Substitutions in a nanobody directed at a YezG family immunity protein

The target was a YezG family immunity protein from Eubacteriales.

Target sequence: MMNDKIYQLIFDAVSDFLPEEWTDLIVYLEHGEEAYSYCFYVKTHGKYIKCFDLNIPEEKLLAAFARIEKKVSTERNKLDKCWSNMTMIIDGNGNMKTDFDYTDLSRGNYHYKKAWKKKYLV

Starting nanobody (VHH) binder, numbered sequentially along the chain: QVQLVETGGGLVQAGGSLRLSCAASGNDVDFFIMGWFRQAPGKQRELVAAITSGLRPSYADSVKGRFTISRDNTKGSVYLQMNSLKPEDTAVYYCAAFGINEGGNIDLYWGRGTQVTVSS

Modelled complex:
């Protein structure tokens, strides 16, 4: 079980980038061997906007993702069975949910990402 | 895939200089944002300098005026010139690369790191 403080760290790392009015935040964290694949989506005015479309300076976004990766890897390394993808969901009422996936993504993640978008960006 | 190999670390006296090099290989690496992070014992990894594919640098406040990041896309290399070194600069320095993939995610790649030790 991941340390509860990690979820607050993830939110704090991206919260300054969110628009003033938002209802849902969906964070995608994929961890592989020495490679990581991250993004987040925010729902505002009924529409999901991916992190690249939020006018965030690239260096600030990358610094935030690097901080997330270091802390998440530390906690993930303590687990008996390591997940390949974590999805963090914060809804409009402030409820938080975390989903873990254990699918082997070391050989590619294209179909996984397509299914993920259908599942979470509703 | 992107692979990053750091060189140029070592032991140096305060006030001295070192030049770190990062050899980057892989498809589309010229379009990546490249950077240097460092981690001292007991501290969090921090961004030191970053440089975009358009060669626009940025720096942490603690190194401005002393460190210079540069990039040679023809060699696939990124450099960190470190001048006026202080004992506080002692850390493992990591080369990092950040690229946007087809799925719209940022892929993060790290080198293994090179030790920089600044003696007083």
């Amino acid at each position: 079980m991941m340390n509860d403080k990690i979820y607050q760290l993830i939110f704090d790392a991206v919260s300054d980038f969110l628009p003033e009015e938002w209802t849902d935040l969906i964070v995608y964290l994929e961890h592989g061997e020495e490679a990581y694949s991250y993004c987040f989506y925010v729902k505002t005015h009924g529409k999901y906007i991916k992190c690249f479309d939020l006018n965030i300076p690239e260096e600030k976004l990358l610094a935030a993702f690097a901080r997330i990766e270091k802390k998440v890897s530390t906690e993930r390394n303590k687990l008996d069975k390591c997940w390949s993808n974590m999805t963090m969901i914060i809804d409009g009422n402030g409820n938080m949910k975390t989903d873990f996936d254990y699918t082997d993504l070391s050989r590619g993640n294209y179909h996984y990402k397509k299914a993920w978008k259908k599942k979470y960006l509703v | 895939q992107v692979q990053l190999v750091e060189t140029g670390g070592g032991l140096v006296q305060a006030g001295g200089s070192l030049r770190l090099s990062c050899a980057a290989s892989g498809n589309d690496v010229d379009f990546f944002i490249m950077g240097w992070f460092r981690q001292a014992p007991g501290k969090q990894r921090e961004l030191v300098a970053a440089i975009t594919s358009g060669l626009r640098p940025s720096y942490a406040d603690s190194v401005k005026g002393r460190f210079t990041i540069s990039r040679d896309n023809t060699k696939g290399s990124v450099y960190l010139q470190m001048n006026s070194l202080k004992p506080e600069d002692t850390a493992v320095y990591y080369c990092a690369a950040f690229g946007i993939n087809e799925g719209g995610n940022i892929d993060l790649y790290w080198g293994r790191g090179t030790q920089v030790t600044v003696s007083s």

Every structure and binding outcome described here was computed rather than measured.

1. F98I + L108W on the binder sent predicted binding far below that of the parent, the starting design. Both positions lie in CDR3, where F98 had rested against target L62, and L108 had touched target Y36 and F65 while forming a backbone hydrogen bond with Y36. The candidate could not be placed reliably on the target. A β-branched isoleucine or a much larger tryptophan may have fitted this nonpolar surface poorly, but their effects could not be separated. Neither was kept.

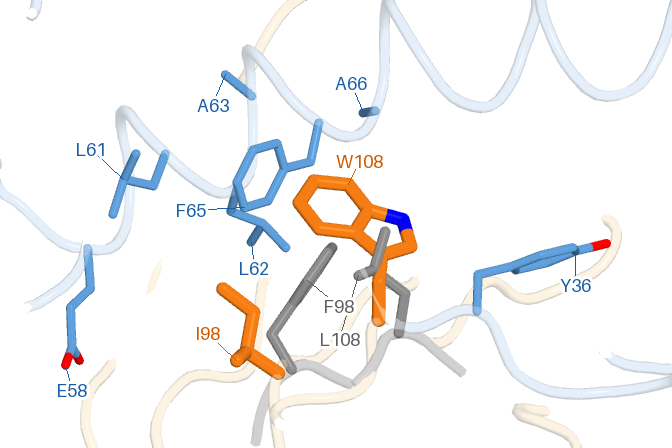
Binder substitutions F98I + L108W near target Y36, L62 and F65, with old side chains in gray, new ones in orange and target residues in blue. Here and below, any dashes link polar atoms that lie close in one sampled model; the discussion ignores those that don't recur across predictions.

2. With D107T + L108W swapped in, the nanobody ended up a far weaker predicted binder than the parent. In CDR3, D107 had formed a hydrogen bond with target S37; afterwards, no dependable binding arrangement emerged. L108W was common to this candidate and the previous one, which cast suspicion on its bulk without isolating it. The parent was retained.

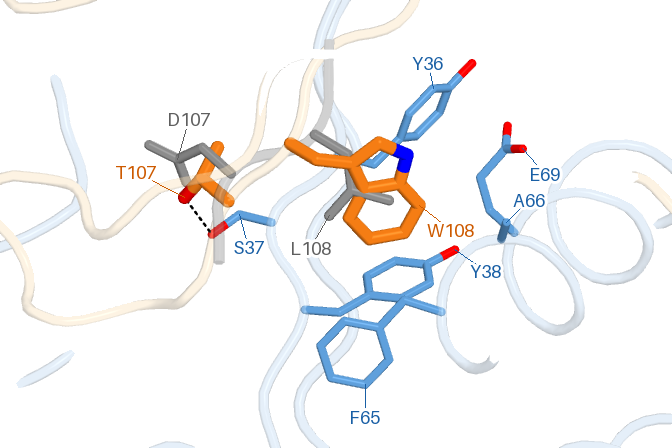
Binder substitutions D107T + L108W near target Y36, S37, F65 and E69.

3. The I106T variant was expected to bind the target less tightly than the parent. I106, in CDR3, had paired its backbone with target Y38 and set its side chain against target F52, L61 and F65. With threonine, the binder's position became uncertain. Threonine keeps the β-branch but is smaller and carries a hydroxyl, so it probably suited this hydrophobic cluster less well. Isoleucine stayed.

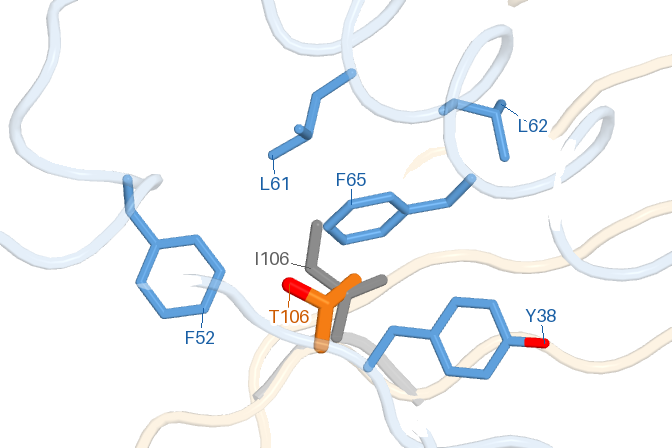
Binder substitution I106T among target Y38, F52, L61 and F65.

4. Modelling suggested that F98N + G104A greatly hindered recognition of the target relative to the parent. Of these CDR3 residues, F98 had contacted target L62, while G104 had only grazed target C39 and F52. No trustworthy complex was obtained. Asparagine may have been too polar beside leucine, or alanine may have restricted a turn that depended on glycine. Both were discarded.

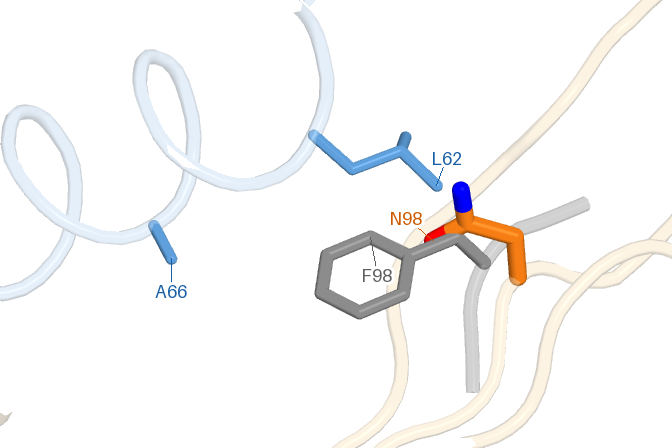
Binder substitution F98N, overlaid on the parent's pose, near target L62 and A66.

5. Set against the parent, the N101G + Y109T variant was predicted to bind far more weakly. In the parent's CDR3, N101 had hydrogen-bonded to target S37 and Y109 had lain against target A35. The candidate had no well-defined placement from which to read new contacts. Added flexibility from glycine, or removal of the tyrosine ring, could have unsettled the loop. The parent remained unchanged.

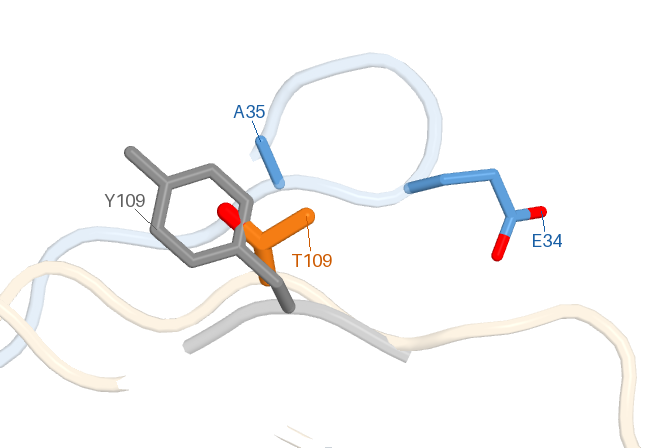
Binder substitution Y109T beside target E34 and A35.

6. D30N + N105L on the binder raised predicted binding far above the parent's. Position 30, in CDR1, had no persistent target contact before or after. In CDR3, N105 had sat against target Y28, S37, Y38, C39 and K113, with a hydrogen bond to S37. Leucine gave up that bond and the Y38 contact but kept the rest. Elsewhere, binder F32 gained contacts with target F52 and E58, binder I33 reached target E59, and binder N101 lost its hydrogen bond to target S37. A site lined by tyrosine, cysteine and the hydrocarbon stem of lysine plausibly preferred leucine to an amide, although neither substitution was tested alone. This candidate became the parent.

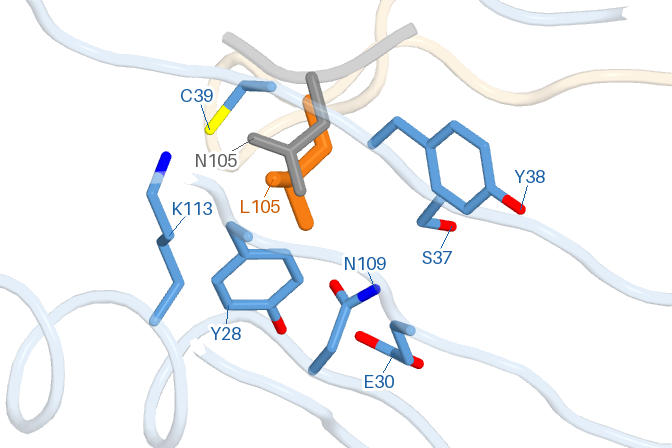
Binder substitution N105L among target Y28, S37, Y38, C39 and K113.

7. Swapping in D28N + F98L produced a stronger predicted binder than the parent. Binder position 28, in CDR1, made no lasting contact with the target in either form. In CDR3, F98 had by now been touching target L62 and F65, and leucine kept both while adding target L61. Binder F32 also reached L61, whereas the backbone of binder G103 lost a hydrogen bond to target K113. Leucine may have nestled against the nonpolar helix face better than a flat ring, though removal of the charge on D28 could also have contributed. Both substitutions were carried into the new parent.

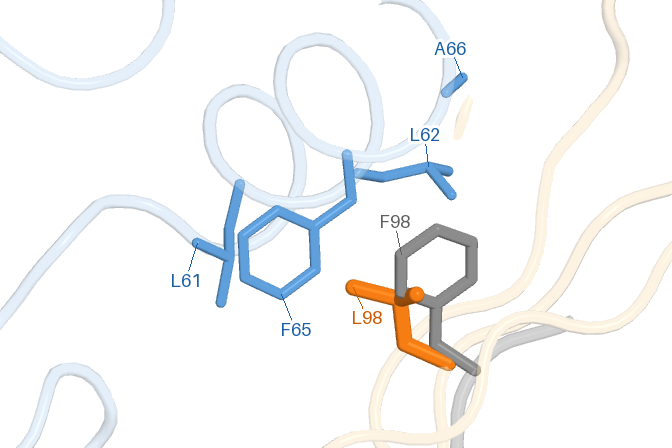
Binder substitution F98L against target L61, L62 and F65.

8. The L98P + G103A variant was expected to bind far less tightly than the parent. In CDR3, L98 had engaged target L61, L62 and F65, while G103 had only brushed target K113. The candidate found no reliable position on the target. Proline shortens the side chain and removes a backbone hydrogen-bond donor, and both substitutions limit backbone freedom, so a distorted loop was a reasonable explanation. Neither was adopted.

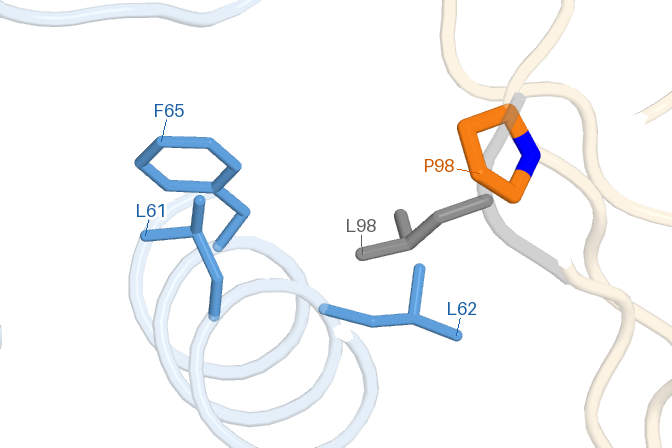
Binder substitution L98P near target L61, L62 and F65.

9. The model indicated that S58R + A96I severely impaired recognition compared with the parent. S58, in CDR2, had contacted target E59, and A96, at the base of CDR3, had made marginal contact with target L62. Although arginine could in principle pair with glutamate, no convincing complex formed. Both substitutions enlarged small residues, and either may have crowded the interface or the nanobody itself. The parent was kept.

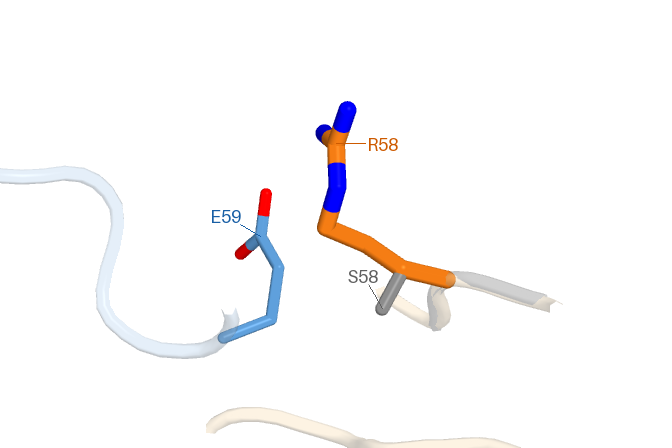
Binder substitution S58R, overlaid on the parent's pose, beside target E59.

10. The F32S + N101R variant and the parent were predicted to bind about equally. In CDR1, F32 had lain against target E58 and L61, whereas serine touched target F52 instead. In CDR3, N101 had scarcely reached target S37, but the longer arginine hydrogen-bonded to target S37 and N109. The bond from the binder's G103 backbone to target K113 also returned. These polar gains may have offset the loss of the aromatic ring, or neither change mattered much. The candidate was not carried forward.

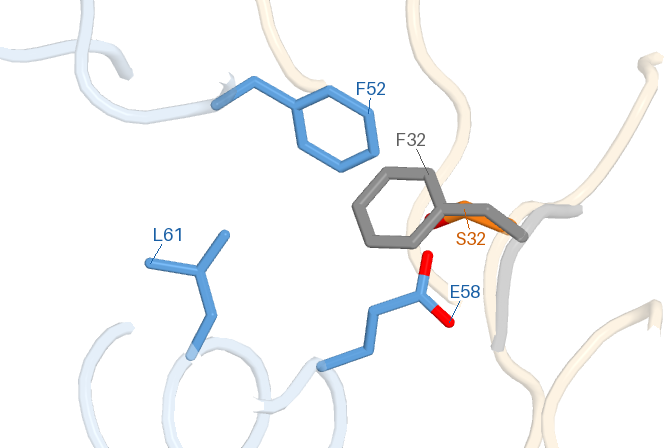
Binder substitution F32S near target F52, E58 and L61.

11. L98Y + D107I on the binder lowered predicted binding sharply from the parent's level. These CDR3 substitutions replaced the leucine facing target L61, L62 and F65 and the aspartate bonded to target S37, and left the binding geometry unresolved. Tyrosine may have introduced an unwelcome hydroxyl among nonpolar residues, while isoleucine may have been ill suited to the polar position beside the serine. Both were dropped.

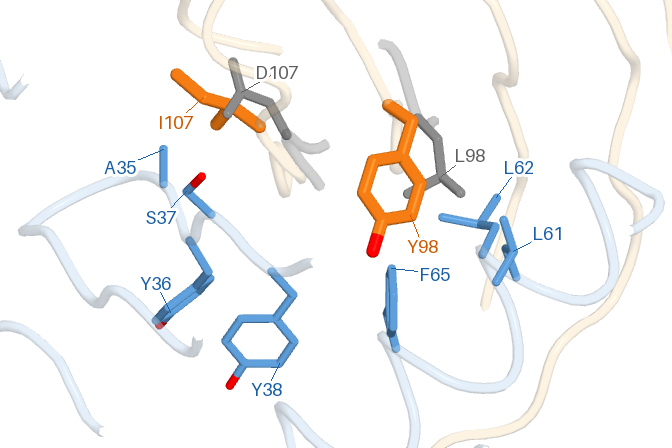
Binder substitutions L98Y + D107I near target S37, L61, L62 and F65.

12. With L108F in place, the nanobody ended up a weaker predicted binder than the parent. In the parent's CDR3, L108 had paired its backbone with target Y36 and contacted target E69. Phenylalanine preserved both interactions and added target F65 and A66, but the binder's framework residue W110 lost its contact with target Y36. The larger ring apparently gained contacts at a neighbour's expense, consistent with the poor predictions for both candidates containing L108W. Leucine was retained.

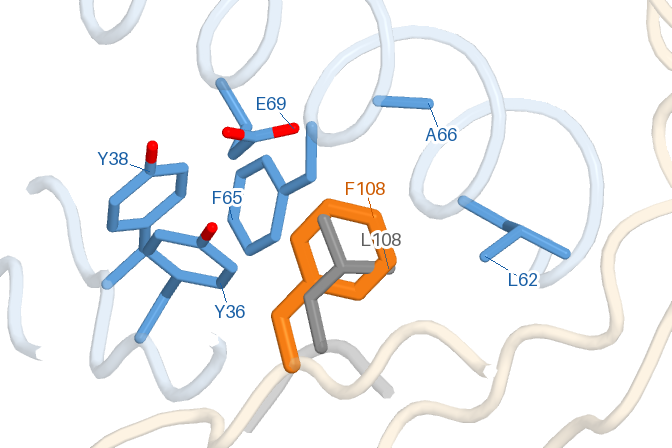
Binder substitution L108F among target Y36, F65, A66 and E69.

13. The I33H + T52A variant was expected to hold the target much less tightly than the parent. I33, in CDR1, had rested on target E58, E59 and L62, and T52, in CDR2, had also touched E58. The modelled complex was too uncertain to interpret. Histidine may have been a poor match for the leucine and glutamate stems that isoleucine had covered, and alanine may have been too short to replace threonine. The parent stood.

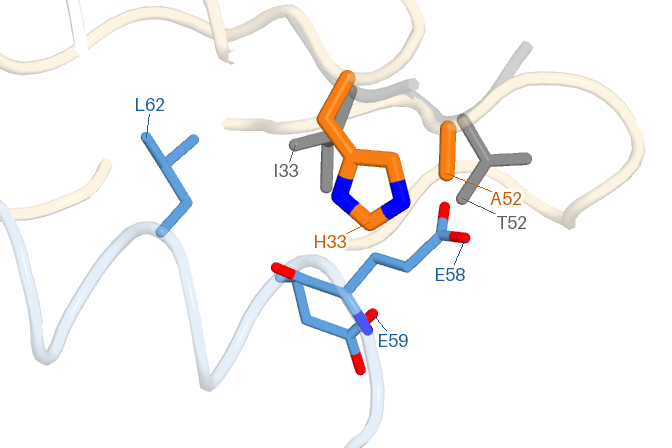
Binder substitutions I33H + T52A, overlaid on the parent's pose, near target E58, E59 and L62.

14. Modelling suggested that L98H strongly hindered recognition relative to the parent. Replacing only this CDR3 leucine, which had met target L61, L62 and F65, was enough to leave the binder without a credible placement. Because phenylalanine had been accommodated here earlier, the polarity of histidine was a likelier cause than its size. The substitution was rejected.

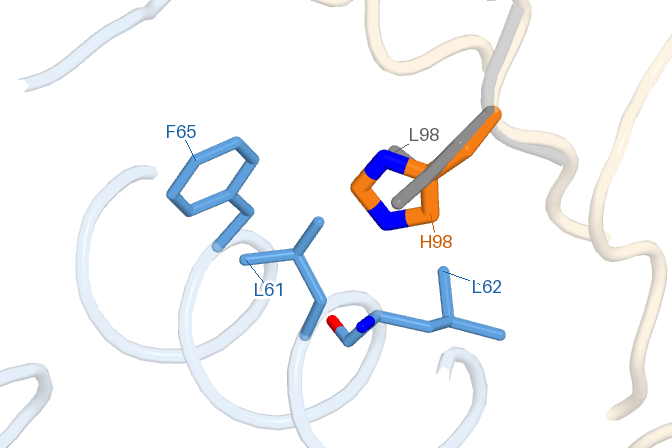
Binder substitution L98H facing target L61, L62 and F65.

15. Compared with the parent, the F32N + D107Q variant was predicted to bind about the same. In CDR1, the contacts of F32 with target E58 and L61 dwindled to a light touch on E58. In CDR3, glutamine lost the aspartate's hydrogen bond to target S37 and only skimmed target A35, Y36 and S37. Binder T52 also parted from target E58, binder L98 from target F65, and binder L108 lost its backbone bond with target Y36. In exchange, the backbone of binder G104 bonded to target K50, and binder L105 and I106 settled against target Y38. The rearrangement seemed to balance out, and the parent was kept.

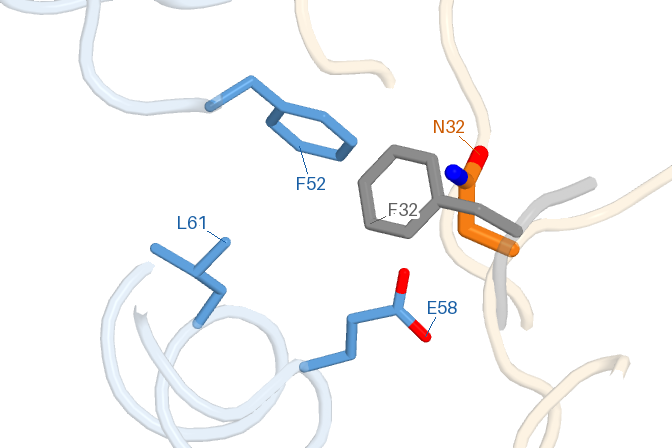
Binder substitution F32N near target F52, E58 and L61.

16. L55G on the binder moved predicted binding above the parent's. This CDR2 position had no consistent target contact as either leucine or glycine. The only gain was elsewhere, in a restored hydrogen bond between the backbone of binder G103 and target K113. Glycine may have eased the conformation of CDR2, but local contacts did not explain the result. The candidate became the parent.

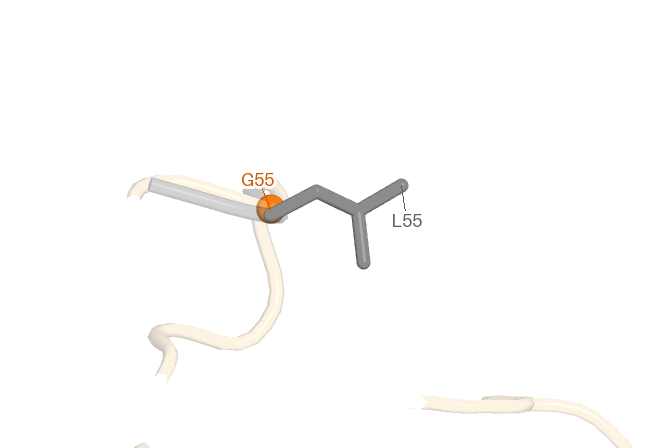
Binder substitution L55G, with no target residue close enough to be drawn.

17. Swapping in I33P + A50Y left a far weaker predicted binder than the parent. I33, in CDR1, had covered target E58, E59 and L62, while A50, in CDR2, had lain just within reach of E59 and L62. No dependable bound structure emerged. Proline may have disturbed the backbone at the end of CDR1, or tyrosine may have overfilled the space available to alanine. Neither was kept.

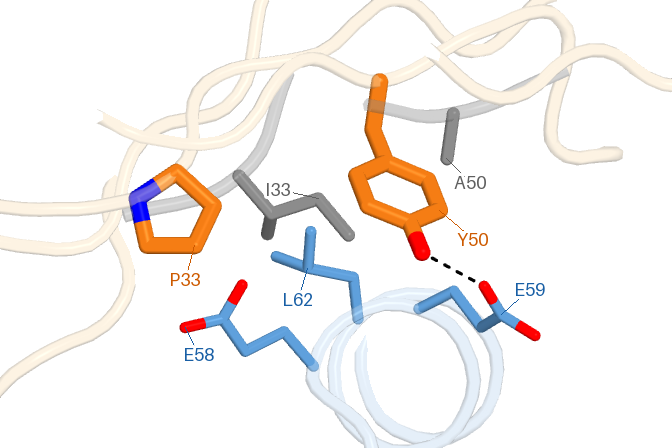
Binder substitutions I33P + A50Y near target E58, E59 and L62.

The best design overall was candidate 16, which carried D28N + D30N + L55G + F98L + N105L. It was predicted to bind far better than the starting nanobody, and its interface was modelled with confidence.

Final sequence: QVQLVETGGGLVQAGGSLRLSCAASGNNVNFFIMGWFRQAPGKQRELVAAITSGGRPSYADSVKGRFTISRDNTKGSVYLQMNSLKPEDTAVYYCAALGINEGGLIDLYWGRGTQVTVSS

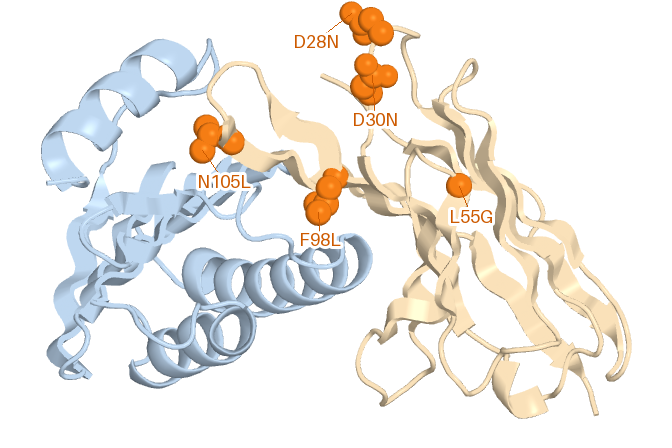
The whole final complex, with the target in pale blue, the binder in pale orange and side chains that differ from the start as orange spheres.

Taken together, the predictions favored an interface built around medium-sized aliphatic side chains in CDR3. Binder L98 faced the target's helical patch of L61, L62 and F65, and binder L105 lay among target Y28, S37, C39, N109 and K113, although each arrived alongside another substitution. Binder I106 and L108 touched target F65 and E69, respectively, while their backbones paired with the target strand at Y38 and Y36.

Around this core, binder I33 covered target E58, E59 and L62. The framework aromatics F37 and W110 both met target A66, and W110 also contacted target Y36 and hydrogen-bonded to target E69. Binder R45 and R56 formed salt bridges with target E69 and E59, respectively, though neither these arginines nor the two aromatics were varied. Binder positions 32, 101 and 107 accepted certain paired polar substitutions with little predicted change, and glycine was preferred to leucine at binder position 55.

The predictions argued most directly against polar side chains at binder positions 98 and 106 and against aromatic bulk at 108. With less certainty, because the evidence came from paired substitutions, they also favored avoiding proline at binder positions 33 and 98, keeping positions 50, 58 and 96 small, and preserving the glycines at 103 and 104.